Editing a minibinder against a PTS EIIB type-3 domain-containing protein from Massilimicrobiota

Target sequence: MFNVIVCCTSGMSSNLLASKMNKLILSKNYHISLHVCGLYMLETGLKVKPDIILLTPYVKYARRKIERLYKDIPILDISMEEYGTMDVEEILDRIWKELSQK

Starting binder sequence: SDDDDDDDDKLLKEVVKVLRDAGASEKKIKKLKKAFDNIDKEKEKEKLSKLAASIFALVYKFRKGLSPKQAKLLDRFYLAADRRAAKQAKRLQ

The two are predicted to dock like this:
């Protein structure tokens, strides 16, 4: 089971993205547990160890800080296009490629 | 607060001008205004997420063709709308 973190602002649109991703995770039988959180939660401590962190478009500015806090954890940026079109298949393919590289 | 709502209304007016100048149809502008005005009236969390997502989709559609200053204005508007939707969702809990 891989822990995937989706970091957002306080945003409601990230909940829709997460819902669509969860449906696809189940349909593809991926062993992924998806967690949505704000930037403050990343900075103060997660209850789970992340295997990968996704940054939504409006929190990309914090990438360097997150890299310092989570040194060995891959970080993927969700593009404006992926987020605006809710291209969850593309996002999930990128996640799985990163997680399967070992 | 009520002061935050007034600032959002001013921001909406500025965004409408930018979108008109960028070629957005009056039909799209009317839909944007309605979506923004409906955030405080919406009673279902799923519909709030859809309202916020629809506003982002409009921002995304026009953002690339705008000046950096205009693009930042659209970003501020989306973030205000998203924050407003999150506030409304908390009231429903």
């Amino acid at each position: 089971m891989f822990n995937v973190i989706v970091c957002c602002t306080s945003g409601m649109s990230s909940n829709l993205l997460a819902s669509k991703m969860n449906k696809l995770i189940l349909s593809k039988n991926y062993h992924i547990s998806l967690h949505v959180c704000g930037l403050y939660m990343l900075e103060t401590g997660l209850k789970v160890k992340p295997d990968i962190i996704l940054l939504t478009p409006y929190v990309k500015y914090a990438r360097r800080k997150i890299e310092r806090l989570y040194k060995d954890i891959p970080i993927l940026d969700i593009s404006m296009e992926e987020y605006g079109t809710m291209d969850v298949e593309e996002i999930l393919d990128r996640i799985w490629k990163e997680l399967s590289q070992k | 607060s009520d002061d935050d709502d007034d600032d959002d209304d001013k921001l909406l007016k500025e965004v409408v001008k930018v979108l008109r100048d960028a070629g957005a149809s009056e039909k799209k502008i009317k839909k944007l205004k309605k979506a923004f005005d409906n955030i405080d009236k919406e009673k279902e969390k799923e519909k709030l997420s859809k309202l916020a997502a629809s506003i982002f989709a409009l921002v995304y559609k026009f953002r690339k063709g705008l000046s950096p200053k205009q693009a930042k204005l659209l970003d501020r508007f989306y973030l205000a709308a998203d924050r407003r939707a999150a506030k409304q969702a908390k009231r429903l809990q």

All complexes described here were modeled, so both the structures and the binding outcomes drawn from them are predictions rather than measurements.

Trial 1. The first edit was K45->P, in the binder's helix 3, where the lysine only grazed target M12. The predicted effect was positive, and this design became the parent, the one on which the next edits were made. Proline was just as marginal a contact, but binder S49 and K50 now rested against target L16. Proline restricts the backbone, so it may have helped by adjusting how this stretch of helix met the target.

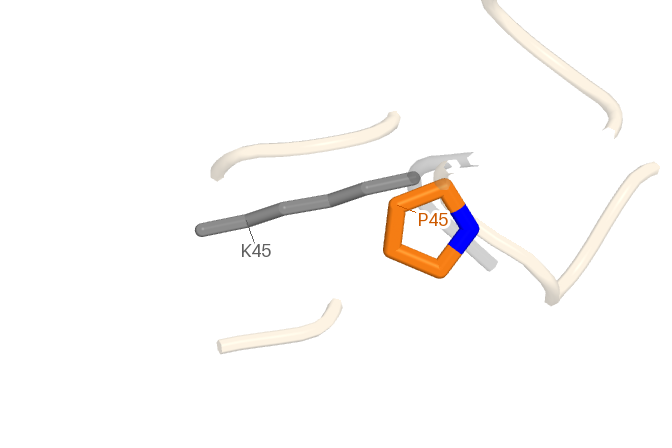
The K45->P site, with no target residue near enough to draw; close-ups show the old side chain in gray, the new one in orange and any target residues in blue. Only one of the repeated predictions is pictured each time, with dashes for its possible hydrogen bonds; a bond that most other predictions lack is treated as absent in the text.

Trial 2. Two edits in helix 3 came together, S49->V and Y60->F. The serine had hydrogen-bonded to the backbone of target M12 and touched M12 and L16, while the tyrosine lay against target M80, E81 and G84. The pair was predicted to diminish binding sharply and was dropped. No reliable bound arrangement emerged. Both edits removed a hydroxyl, and valine also put a beta-branched side chain into a helix, but this trial alone could not apportion the blame.

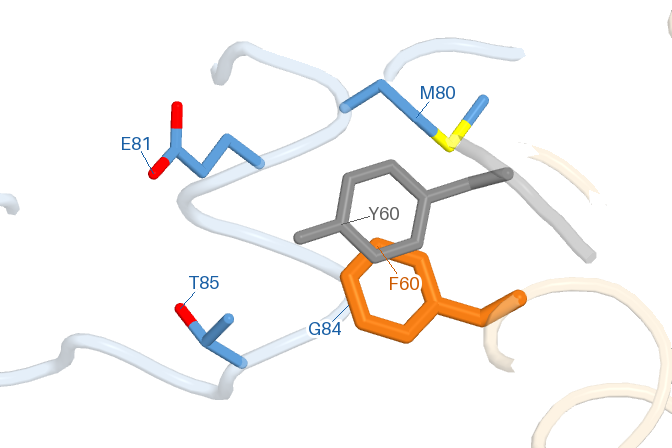
Binder Y60->F with target M80, E81, G84 and T85.

Trial 3. A52->V enlarged a helix 3 alanine that sat against target M12 and S13. The predicted effect was strongly negative, so alanine stayed. The binder could no longer be placed with confidence, perhaps because the helix approached the target too closely here to admit valine's extra methyl groups.

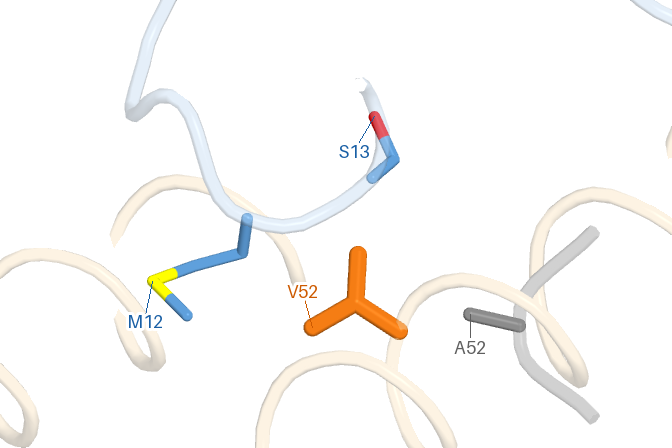
Binder A52->V beside target M12 and S13.

Trial 4. Farther along helix 3, R63->A cut back an arginine that leaned on target M80. Predicted binding diminished greatly, and the parent was kept. The complex was too uncertain to show new contacts. Arginine's long hydrocarbon stem can cover a methionine, and alanine probably lacked the reach, although the lost charge may also have mattered.

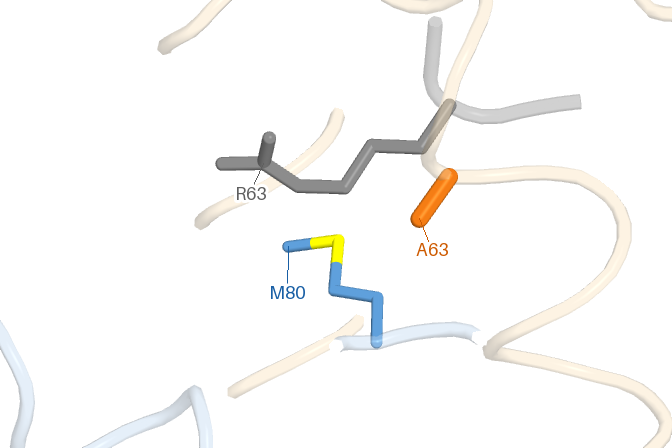
Binder R63->A and target M80.

Trial 5. In the binder's helix 4, D75->I replaced an aspartate that both touched target Y58 and hydrogen-bonded to it. This had a large negative predicted effect and was not carried forward. The model gave no dependable placement. Isoleucine's side chain cannot hydrogen-bond, so a likely cost was leaving the tyrosine hydroxyl without its partner.

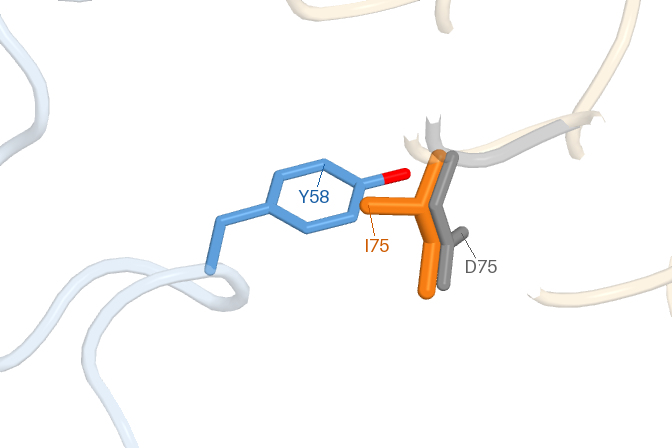
Binder D75->I, overlaid on the parent's pose, with target Y58.

Trial 6. F56->I was combined with D75->N. The helix 3 phenylalanine had nestled among target Y58, M80, Y83 and G84, and the aspartate held the hydrogen bond to target Y58. Together the edits were predicted to diminish binding severely, and neither was kept. The binding geometry was unresolved. Isoleucine lacks the broad aromatic face, and asparagine can hydrogen-bond but carries no charge, so either edit or both could have been responsible.

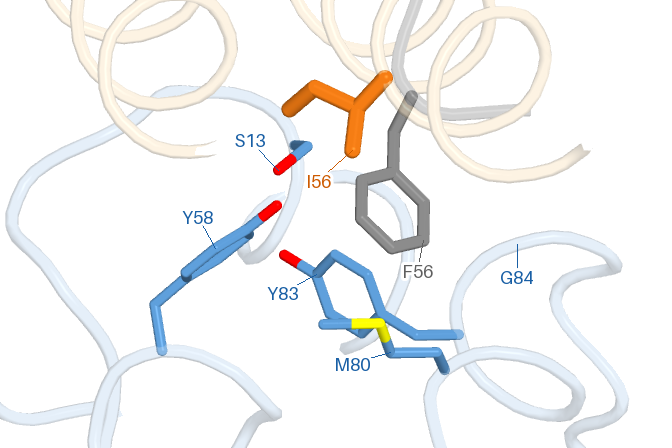
Binder F56->I, overlaid on the parent's pose, with target S13, Y58, M80, Y83 and G84.

Trial 7. Y60->H put a different ring in place of the binder tyrosine that covered target M80, E81 and G84. The predicted effect was heavily negative, leaving the parent unchanged. There was no trustworthy complex to inspect, but a smaller, more polar ring may have covered this patch poorly.

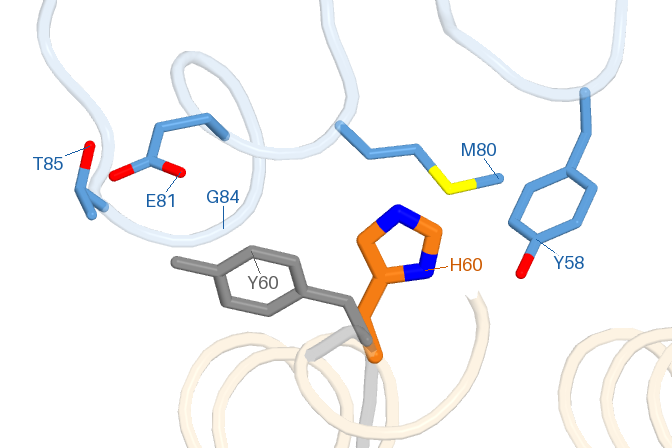
Binder Y60->H, overlaid on the parent's pose, with target Y58, M80, E81, G84 and T85.

Trial 8. F56->V, made alone, changed the binder residue lodged among target Y58, M80, Y83 and G84. A steep loss of binding was predicted, and phenylalanine was retained. The variant had no convincing docked position. Valine was probably too short to fill the space between the target's tyrosines and methionine.

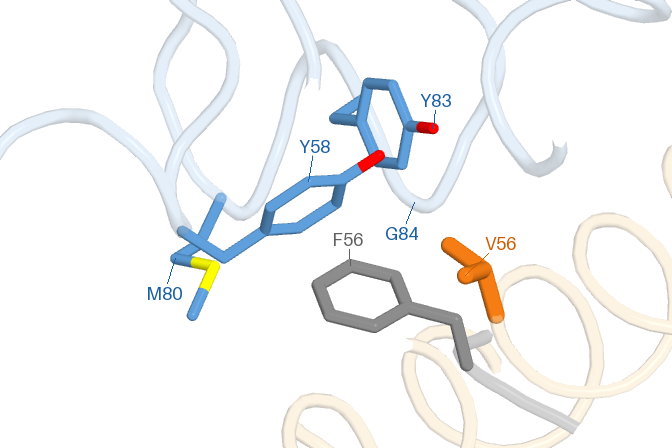
Binder F56->V among target Y58, M80, Y83 and G84.

Trial 9. D75->E kept the charge of the binder's hydrogen-bond partner for target Y58 and lengthened it by a methylene. The edit was predicted to diminish binding greatly and was discarded. With the binder's placement in doubt, no new contacts could be assigned. Taken with the isoleucine result, this suggested that the site needed a polar group at aspartate's particular reach, since charge alone was not enough.

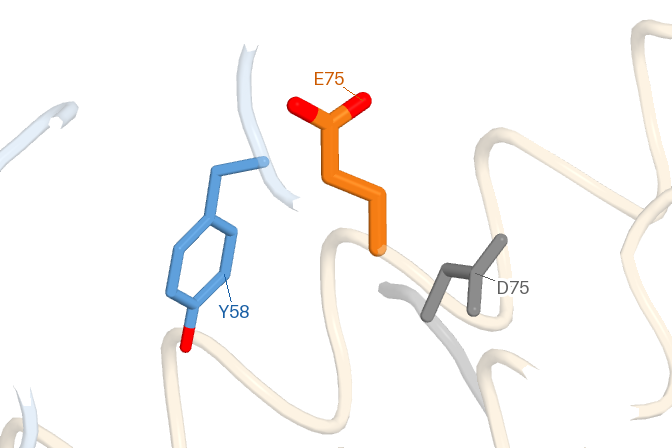
Binder D75->E next to target Y58.

Trial 10. Near the end of helix 4, A89->L added hydrophobic bulk where alanine touched target M12. Its predicted effect was strongly negative, so the parent stood. No well-defined complex resulted. Leucine often suits a methionine, but target M12 was already surrounded by small residues from both binder helices, and a larger one may have crowded it.

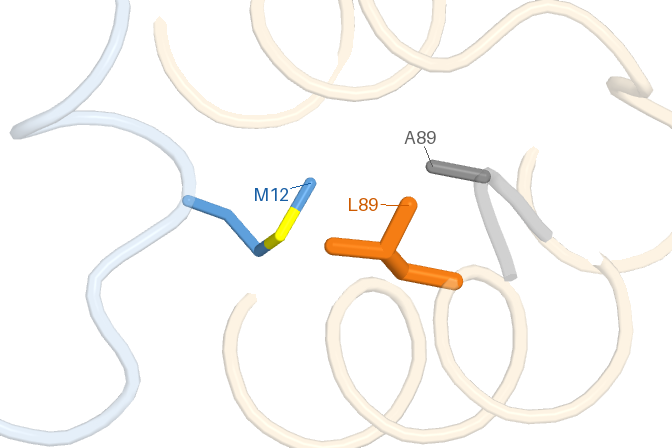
Binder A89->L beside target M12.

Trial 11. Y60->G removed the whole binder side chain that lay over target M80, E81 and G84. Predicted binding fell far below the parent's, and the edit was dropped. The bound arrangement was again uncertain. Glycine presumably gave up the ring's packing, and its flexibility may also have loosened helix 3.

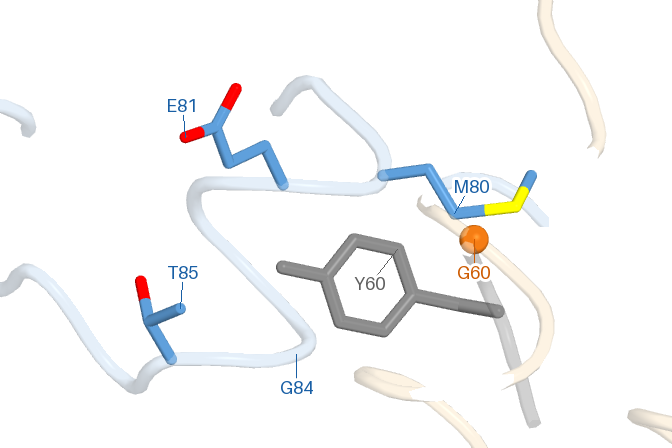
Binder Y60->G with target M80, E81, G84 and T85.

Trial 12. Y60->F was now made by itself, deleting only the hydroxyl from the ring that contacted target M80, E81 and G84. The predicted effect was large and negative, and tyrosine remained. The model could not settle on a reliable complex. The parent showed no hydrogen bond from this hydroxyl to the target, so the contacts did not explain the loss. This edit was enough to account for trial 2, which left the effect of S49->V unknown.

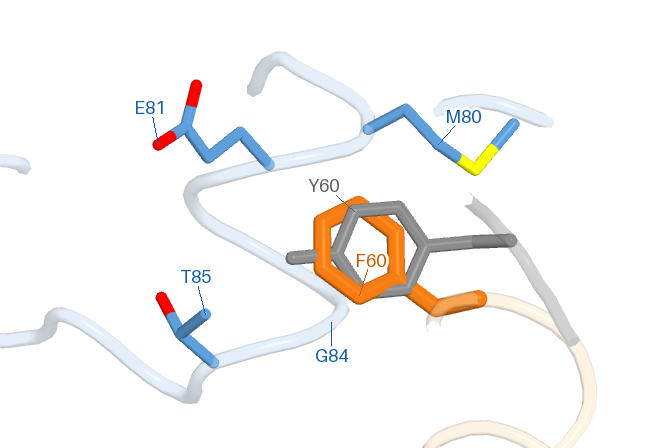
The single binder edit Y60->F with target M80, E81, G84 and T85.

Trial 13. V59->F placed an aromatic ring at a helix 3 position where valine made no consistent contact with the target. It was predicted to boost binding, and the new parent carried both P45 and F59. Phenylalanine made no lasting target contact either. It may have improved packing within the binder, close to F56 and Y60, but the interface offered no direct explanation.

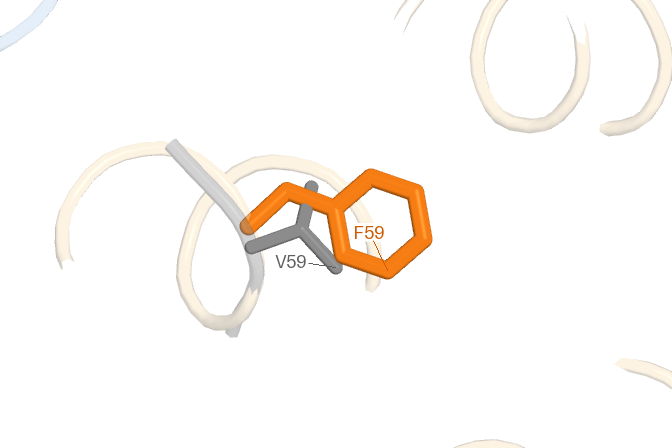
Binder V59->F, with no target residue close enough to be shown.

Trial 14. F56->L exchanged the binder's ring against target Y58, M80, Y83 and G84 for a large aliphatic side chain. The predicted effect was sharply negative, and the edit was not kept. Leucine still reached target Y83 and G84 but lost Y58 and M80, and binder A52 lost its contact with target S13. As with valine, the likely problem was that a smaller side chain could not span the patch as the ring did.

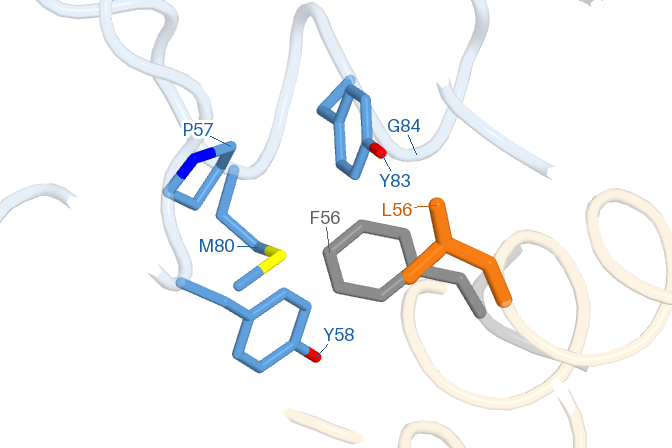
Binder F56->L with target P57, Y58, M80, Y83 and G84.

Trial 15. S49->A and Y78->F each removed a hydroxyl. In the current parent, the serine touched target M12 and L16 without its earlier hydrogen bond, while the helix 4 tyrosine hydrogen-bonded to target S13 and lay against target Y58. The pair was predicted to boost binding, and both edits joined the parent. Alanine kept the serine's contacts, and phenylalanine stayed against target Y58 while meeting S13 through packing alone. Binder D82 also gained contact with target S13 and a backbone-to-backbone hydrogen bond with target M12. Alanine may have steadied helix 3, or the trimmed ring may have let helix 4 settle closer, but neither edit was tested separately.

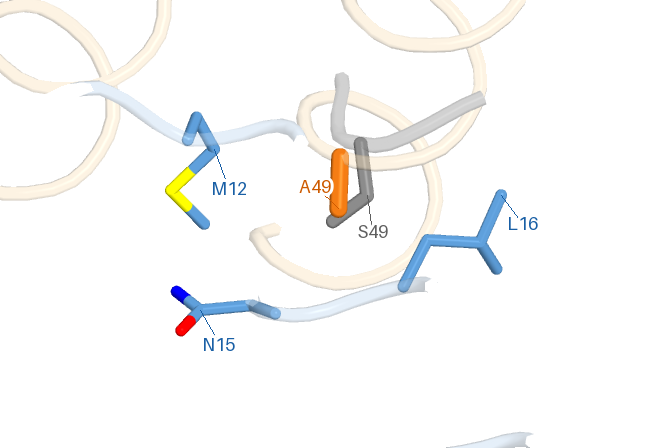
Binder S49->A with target M12, N15 and L16.

Trial 16. Q88->R introduced a positive charge on helix 4, where glutamine had no persistent contact with the target. The predicted effect was positive, and this design became the parent. Arginine also formed no stable target contact, so the contacts left the gain unexplained. Longer-range electrostatics or a more stable helix were possible causes.

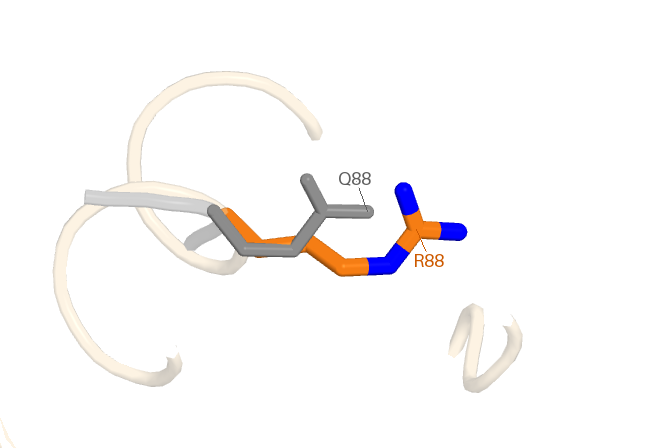
Binder Q88->R, with no target residue within drawing distance.

The best design came from trial 16 and carried K45->P, S49->A, V59->F, Y78->F and Q88->R. Their combined predicted effect was strongly positive relative to the start, and the interface was modeled with confidence.

Final binder sequence: SDDDDDDDDKLLKEVVKVLRDAGASEKKIKKLKKAFDNIDKEKEPEKLAKLAASIFALFYKFRKGLSPKQAKLLDRFFLAADRRAAKRAKRLQ

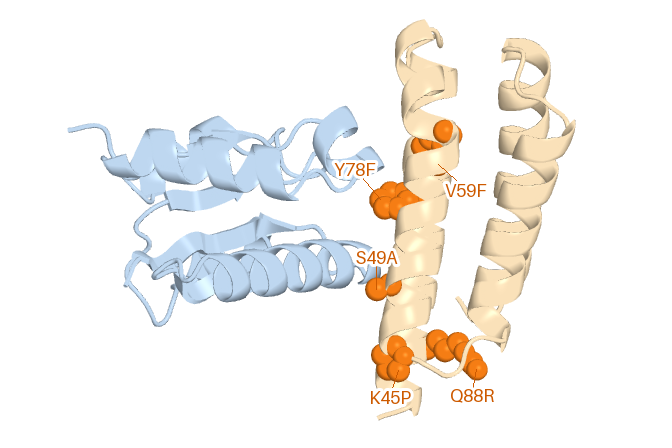
The whole final complex, with the target in pale blue, the binder in pale orange and the side chains that differ from the start as orange spheres.

Against this target, the predictions favored small side chains around target M12, provided by binder A49, A85, A86 and A89, with A52 beside target S13. In the same region, binder D82 hydrogen-bonded to target M12 and S13, although it was never edited. Across target Y58, M80, E81, Y83 and G84, they favored large side chains on the binder: phenylalanine at 56, tyrosine at 60 and arginine at 63. Target Y58 was best served by a short hydrogen-bonding aspartate at binder position 75, with F78 and L79 alongside.

The predicted gains came from binder positions with little or no target contact (P45, F59 and R88) and from removing the hydroxyls at 49 and 78 together. The predictions argued against adding bulk at binder positions 52 or 89, replacing the ring at 56 with an aliphatic side chain, truncating R63, or exchanging Y60 or D75 even for close chemical relatives.